Reading the interface between a minibinder and an epoxide hydrolase domain

The target is a bacterial limonene-1,2-epoxide hydrolase domain-containing protein. Its site combines helices, strands and loops, with many aliphatic and aromatic side chains among polar ones. The binder has 74 residues and meets it through its second and third helices and nearby loops. Every structure and outcome here is a computer prediction, and none is a laboratory measurement.

Target sequence: MAEPVEDPETIIREFCASWPERSVDRFLDFFTEDAVYHNMPLEPVTGKNGIREVLNLFLPAQEIEAEVVHLAARGNLVFTERIDRFRFGDKRVALPCAGVFEIRDGKIAAWRDYFDLATWQRQTA

Starting binder: MSEEEKKKEEAKKELKKLIKELIKKAKENGELSTAEFLSEVQAIIKKFGKEHGLDKEDVNEGKHFFFIELLRNA

This is the structural model for those sequences.
């Protein structure tokens, strides 16, 4: 039986709201099996196994939050402007980020994040 | 600080040095941040933690350090 299909904006708002739960399995449930996750300065990863490797690096941060500043959806595309907040021990990061999500069958099939590396470098020094 | 705590802190410093060396080598080879590299380094961090008696929180700290340094070197 097919699950009810939510609109793309609702899916992404729920996805971002789930970040503080710090659950890799719940995070992965938002994605298609063949999804591509791409932090633009890095290599993309494909498939839930590859995505899990990236998530294991940051999702268990002591604190993690995606603050959605703006969101616009057009068809199956969702564009977000966010502030991604992390606490890694005594380091705090508040990284402005623009993200594009492609939704397919109620799941994230592609996620591209664009952000300034110099900001990351300054905040993590 | 107890002797056990000093040993743990020294192990963490060694782990950070190892991670930086792995990133430097991957960057020089043009292979930074592939899924295979990410998996390999995480396995190294886990093995290192086990060998040095680091708990889950310390291992996660190592992974966070890796993520931070990965992006700093992207």
């Amino acid at each position: 039986m097919a699950e009810p299909v939510e609109d793309p904006e609702t899916i992404i708002r729920e996805f971002c709201a789930s970040w503080p739960e710090r659950s890799v399995d719940r995070f992965l449930d938002f994605f298609t099996e063949d999804a591509v996750y791409h932090n633009m300065p890095l290599e993309p990863v494909t498939g839930k196994n590859g995505i899990r490797e990236v998530l294991n690096l940051f999702l268990p941060a002591q604190e993690i939050e995606a603050e959605v500043v703006h969101l616009a959806a057009r068809g199956n595309l969702v564009f977000t402007e966010r502030i991604d907040r992390f606490r890694f021990g005594d380091k705090r990061v508040a990284l402005p980020c623009a993200g594009v999500f492609e939704i397919r069958d109620g799941k994230i099939a592609a996620w591209r994040d664009y952000f300034d590396l110099a900001t990351w470098q300054r905040q993590t020094a | 600080m107890s002797e056990e705590e000093k040993k743990k802190e020294e192990a963490k410093k060694e782990l950070k040095k190892l991670i930086k060396e792995l990133i430097k080598k991957a960057k020089e080879n043009g292979e930074l941040s592939t899924a295979e590299f990410l998996s390999e380094v995480q396995a190294i961090i886990k093995k290192f933690g086990k060998e040095h008696g680091l708990d889950k929180e310390d291992v996660n700290e190592g992974k966070h350090f890796f993520f931070i340094e990965l992006l700093r070197n992207a």

Substitutions are always in the binder. Each variant is compared with the reference, the best design so far.

Q: With S33→R, Q42→S, I68→W and L71→Y, would the binder hold the target more firmly?

A: No, much less firmly, by prediction. Y71 adds a hydrogen bond to target N39, and R33 adds bonds to the target's backbone. But the shorter S42 loses target L57 and the backbone bond to target E53, while W68 loses a bond to target W120. These losses may outweigh the gains.

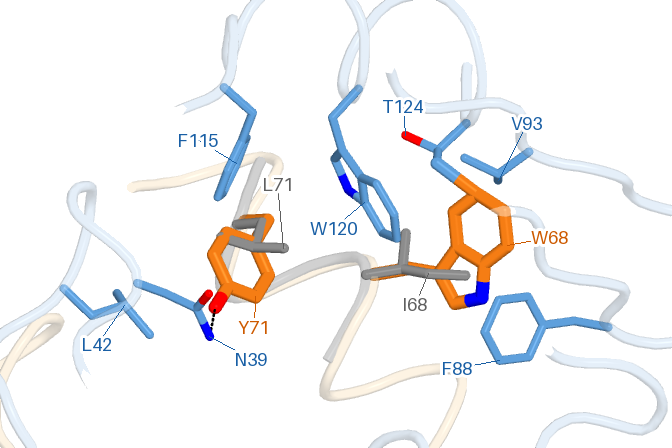
L71→Y and I68→W near target N39, F88 and W120, with old side chains gray, new ones orange and target residues blue. The close-ups each come from a single predicted structure, whose polar contacts are dashed; the text counts only contacts that most of the models share.

Q: For L38→Y, S39→R, F67→N and L70→Y, which way does binding move?

A: Sharply downward, as modelled, with no reliable placement of the binder. In the reference, F67 lies against target L57, F58, F88 and W120. A small polar asparagine probably suits that oily patch poorly.

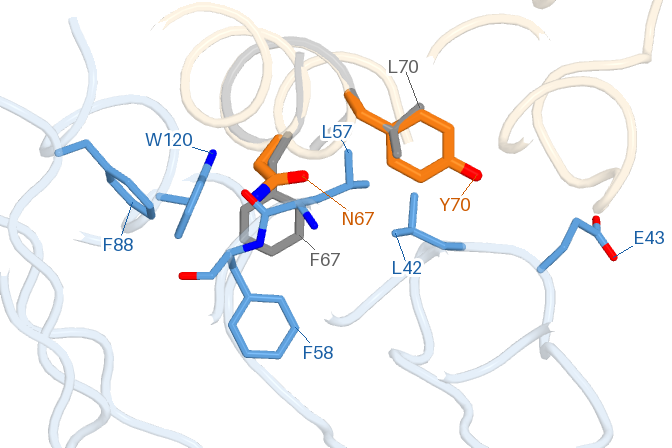
F67→N and L70→Y, overlaid on the reference pose, near target L42, F58 and W120.

Q: Do S39→K, F66→L, F67→Y and L71→F strengthen or weaken the complex?

A: They are predicted to strengthen it, and this variant becomes the reference. F71 keeps the leucine's partners, target L42, F115, L117 and W120, and also reaches target N39 and P41. The ring may fill this hydrophobic area better. Y67 and L66 keep their predecessors' partners, and K39 offers a positive charge beside target E53. No single substitution can claim the gain.

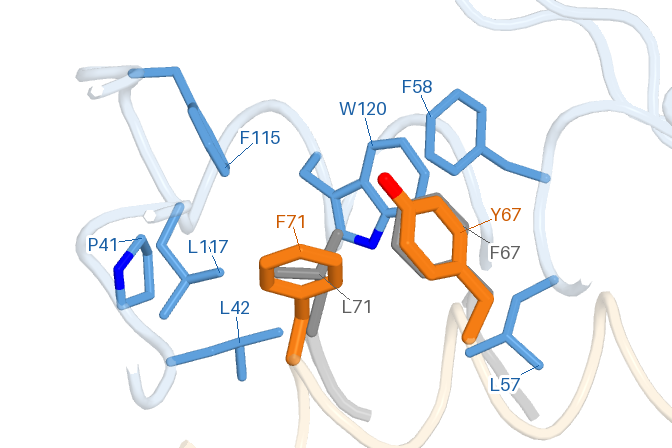
L71→F and F67→Y near target L42, F58, F115 and W120.

Q: Judge L32→D, K39→H, Q42→I and H64→M: does binding drop?

A: Yes, predicted binding drops steeply, and the pose is uncertain. Binder Q42, in the second helix, hydrogen-bonds to both the side chain and backbone of target E53. Isoleucine's side chain can do neither, which is one plausible cause.

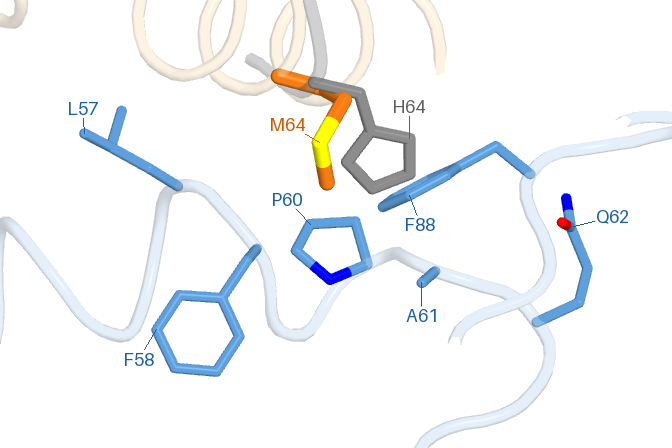
H64→M near target L57, P60 and F88.

Q: What is the expected outcome of L38→M, N60→I, I68→Y and F71→Y?

A: Probably greatly diminished binding, with no dependable pose. Binder L38 rests on target V54 and L57, and I68 on target T124. Reshaping both while putting a hydroxyl on the ring at 71 may spoil the hydrophobic fit.

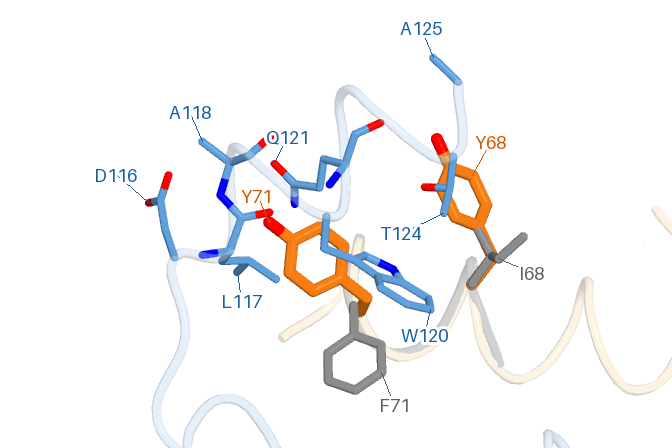
F71→Y and I68→Y, overlaid on the reference pose, near target L117, W120 and T124.

Q: With S33→G, H64→T, Y67→F and F71→L, would the binder hold on more firmly?

A: No, less firmly in the prediction. F67 adds target F86, and the loop around G33 gains contacts with target L42 and E43. However, L71 loses target N39, P41 and L117, so the smaller side chain may leave its area underfilled.

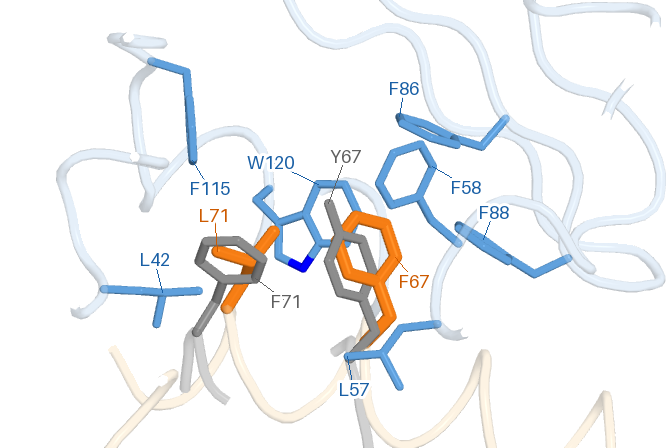
F71→L and Y67→F near target L42, F86, F115 and W120.

Q: For L38→A, H64→N, Y67→F and F71→L, which way does binding move?

A: Far downward in the model, which finds no convincing pose. The changes at 67 and 71 repeat the previous variant's. Alanine also removes most of the side chain that meets target V54 and L57, possibly explaining the deeper fall.

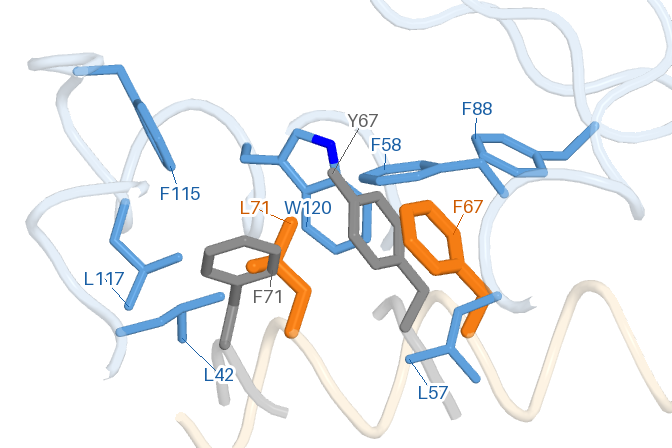
F71→L and Y67→F near target L57, F58, F115 and W120.

Q: Do S33→G, G49→A, N60→D and H64→N strengthen or weaken the complex?

A: They strengthen the modelled complex, giving a new reference. N64, in the third helix, keeps the contact with target F88 and adds a hydrogen bond to the backbone of target L57. G33 gives up serine's bond to target E43, but binder L32 now pairs backbone to backbone with that residue. D60 still meets target P60, and A49 makes no lasting contact. Both S33→G and H64→N have appeared in losing variants, so their company evidently matters.

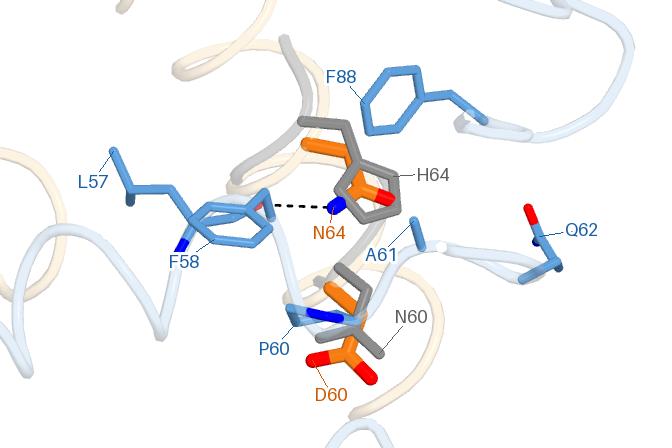
H64→N and N60→D near target L57, P60 and F88.

Q: Judge E31→I, A35→S, Q42→E and N64→D: does binding drop?

A: Yes, heavily by prediction, and the binder's position is unresolved. Two amides become acids, which normally cannot donate hydrogen bonds. That threatens the bond to target L57 and puts a negative charge beside target E53.

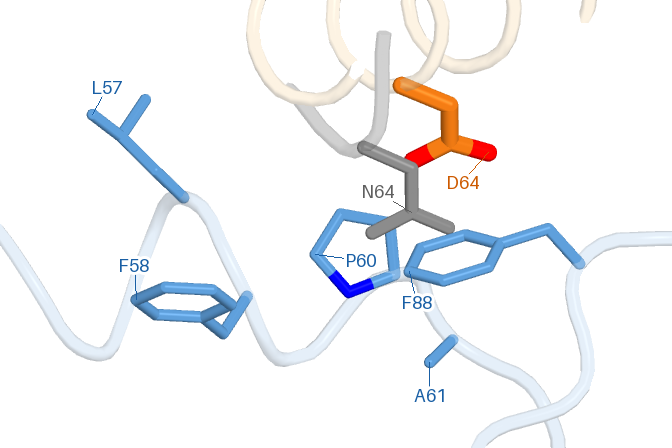
N64→D near target L57, P60 and F88.

Q: What is the expected outcome of L38→I, K63→R, Y67→F and F71→Y?

A: Probably much weaker binding, though the substitutions look conservative. I38 loses target V54, R63 only grazes target N56 and L57, and binder L32 and L70 each lose an interaction. Y71 again hydrogen-bonds to target N39, apparently without making up for the losses.

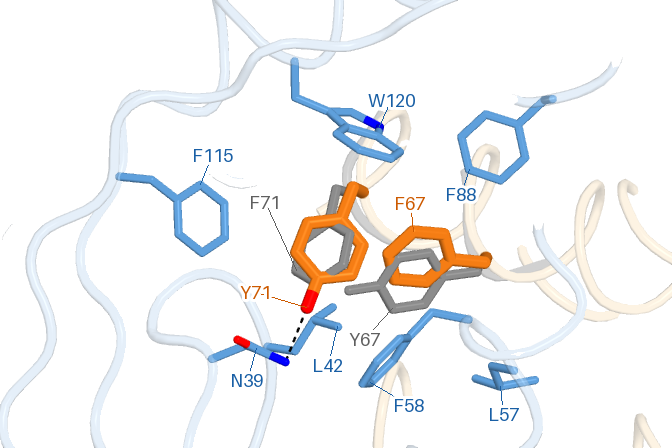
F71→Y and Y67→F near target N39, F58, F115 and W120.

Q: With L38→W, L66→R, F71→M and R72→T, would the binder hold on more firmly?

A: No, the prediction is far weaker and offers no trustworthy pose. Binder R72 hydrogen-bonds to target Q121 and T124, a reach that threonine probably lacks. Tryptophan may crowd position 38, and arginine brings charge next to hydrophobic target L57.

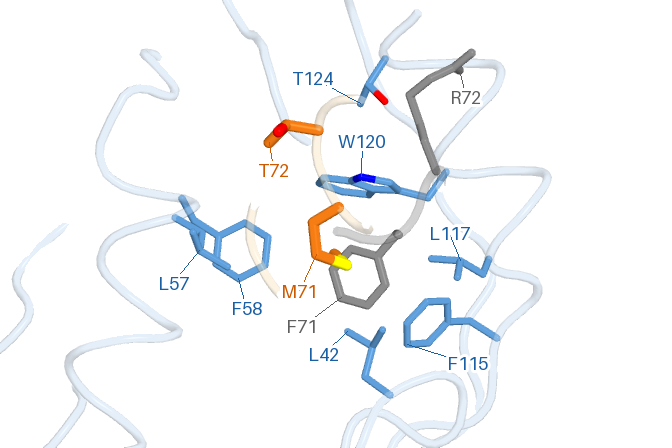
F71→M and R72→T near target F115, W120 and T124.

Q: For K39→S, N64→H, L66→F and F71→L, which way does binding move?

A: Downward, as computed. All four restore starting residues. L71 loses target N39 and L117, H64 bonds to the backbone of target P60 instead of L57, and binder Y67 loses target F86. Keeping tyrosine at 67 is therefore not enough to preserve the predicted gains.

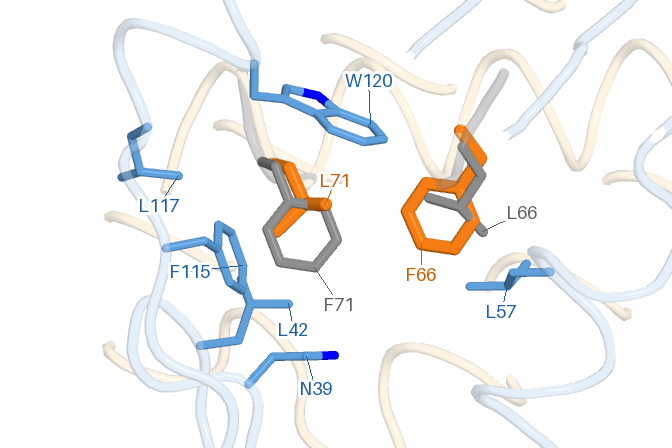
F71→L and L66→F near target L42, L57, F115 and L117.

Q: Do Q42→E, K63→N, L70→H and A74→H strengthen or weaken the complex?

A: They weaken it greatly in the prediction, leaving the pose in doubt. Glutamate again risks repelling target E53. Polar histidine rings may also fit poorly where binder L70 meets target L42 and binder A74 meets target P41 and L117.

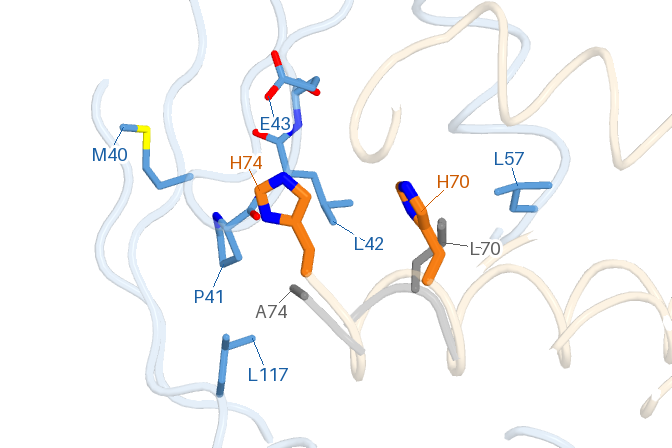
A74→H and L70→H, overlaid on the reference pose, near target P41, L42 and L117.

Q: Judge A35→F, K39→E, F71→H and R72→L: does binding drop?

A: Yes, modelled binding falls a long way, with no settled pose. Position 39 turns negative beside target E53, position 71 becomes more polar, and position 72 loses its hydrogen-bonding side chain. Any of these could contribute.

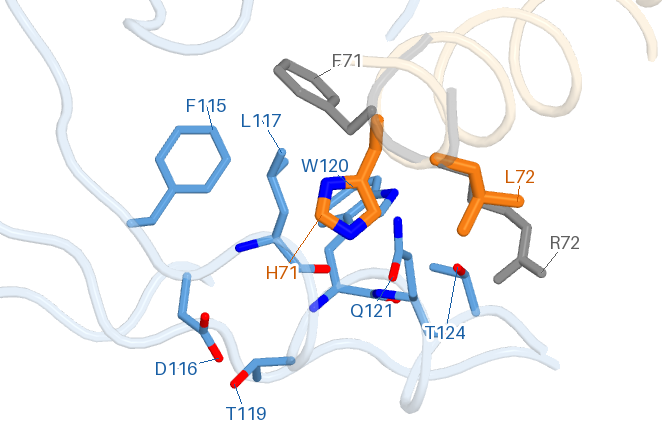
F71→H and R72→L, overlaid on the reference pose, near target F115, W120 and Q121.

Q: What is the expected outcome of A35→Q, K39→R, Q42→R and D60→F?

A: Probably severely diminished binding, without a credible pose. Two arginines might seem good partners for target E53, but charge does not guarantee fit. Replacing Q42 may disturb its bonds, and glutamine may be too large where binder A35 meets target V45.

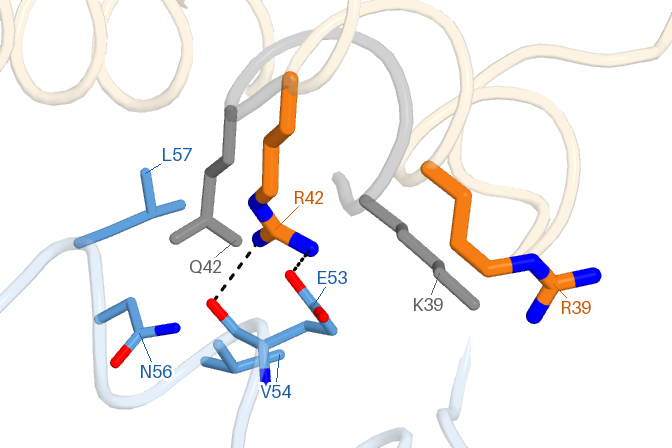
Q42→R and K39→R near target E53, N56 and L57.

Q: With G30→F, L38→F, Y67→D and I68→L, would the binder hold on more firmly?

A: No, far less firmly as predicted, and it cannot be placed with confidence. Binder Y67 lies among target L57, F58, F86, F88 and W120. Trading that ring for a short charged side chain is likely to be costly.

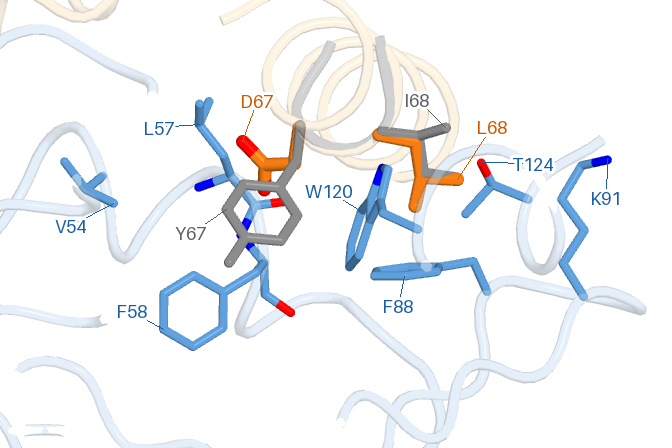
Y67→D and I68→L, overlaid on the reference pose, near target F58, F88 and W120.

Q: For K63→P, N64→M, L66→A and I68→V, which way does binding move?

A: Steeply downward in the model. M64 touches more target residues but loses the bond to target L57, which A66 hardly reaches. V68 loses side-chain contact with target W120. Proline may distort the third helix, and even the unchanged binder Q42 loses both bonds to target E53.

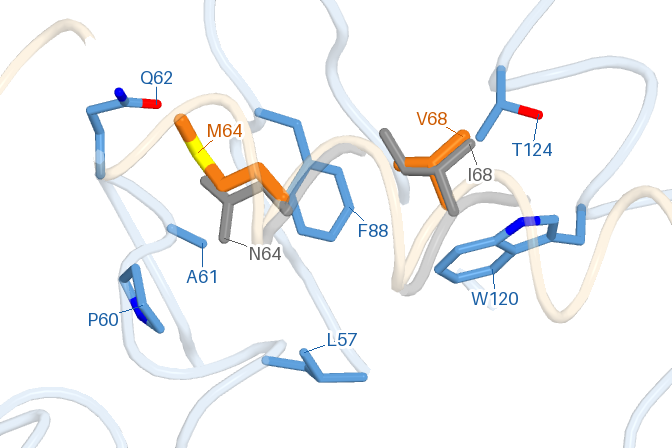
N64→M and I68→V near target L57, P60, F88 and W120.

Q: Do L32→I, A35→M, L38→Y and R72→V strengthen or weaken the complex?

A: They are predicted to weaken it markedly, and no clear pose emerges. Larger side chains at 35 and 38 may crowd target V45 and V54, while valine cannot reproduce arginine's hydrogen bonds.

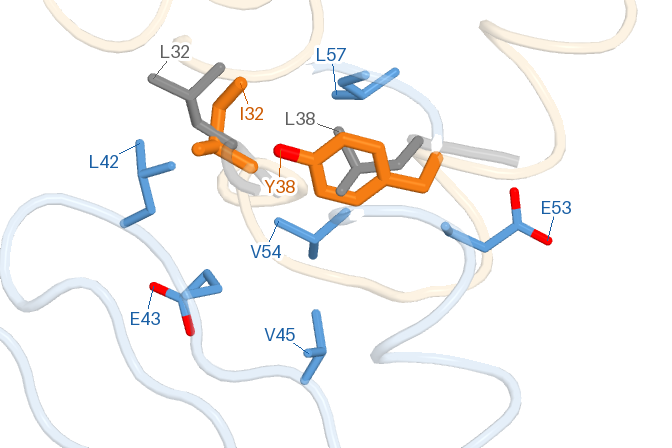
L38→Y and L32→I, overlaid on the reference pose, near target L42, E53, V54 and L57.

The best design overall carries S33→G, S39→K, G49→A, N60→D, H64→N, F66→L, F67→Y and L71→F. It is predicted to bind far better than the start, with a confidently modelled interface.

Final binder: MSEEEKKKEEAKKELKKLIKELIKKAKENGELGTAEFLKEVQAIIKKFAKEHGLDKEDVDEGKNFLYIELFRNA

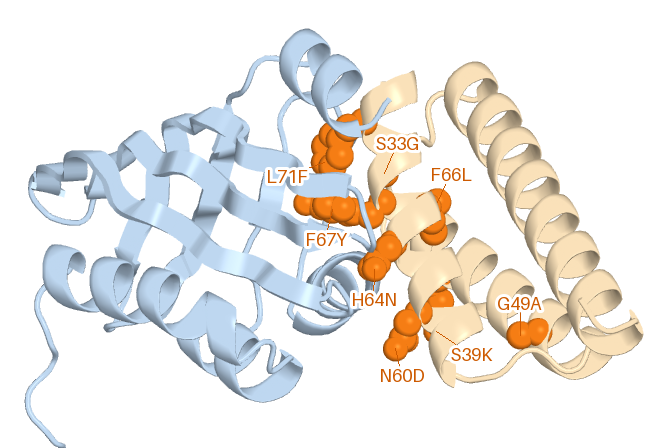
The whole final complex, with the target pale blue, the binder pale orange and side chains that differ from the start as orange spheres.

What does this target want? Substitutions always came in groups, so preferences at single positions are inferences. The predictions favor a hydrophobic face on the binder's third helix. It has tyrosine at 67 against target F58, F86, F88 and W120, and phenylalanine at 71 against target L42, F115, L117 and W120, supported by L66, I68 and L70. In the second helix they favor a small residue at 35 and leucine at 38, where every replacement tried belonged to a much poorer variant.

Around that face, the predictions favor hydrogen-bond donors: binder Q42 for target E53, binder N64 for the backbone of target L57, and binder R72 for target Q121 and T124. The favored design also has lysine at 39 and a loop that pairs with the backbone of target E43. The predictions argue against acids beside target E53, short polar residues at 67, proline within the third helix, and giving up hydrophobic fit for an extra hydrogen bond.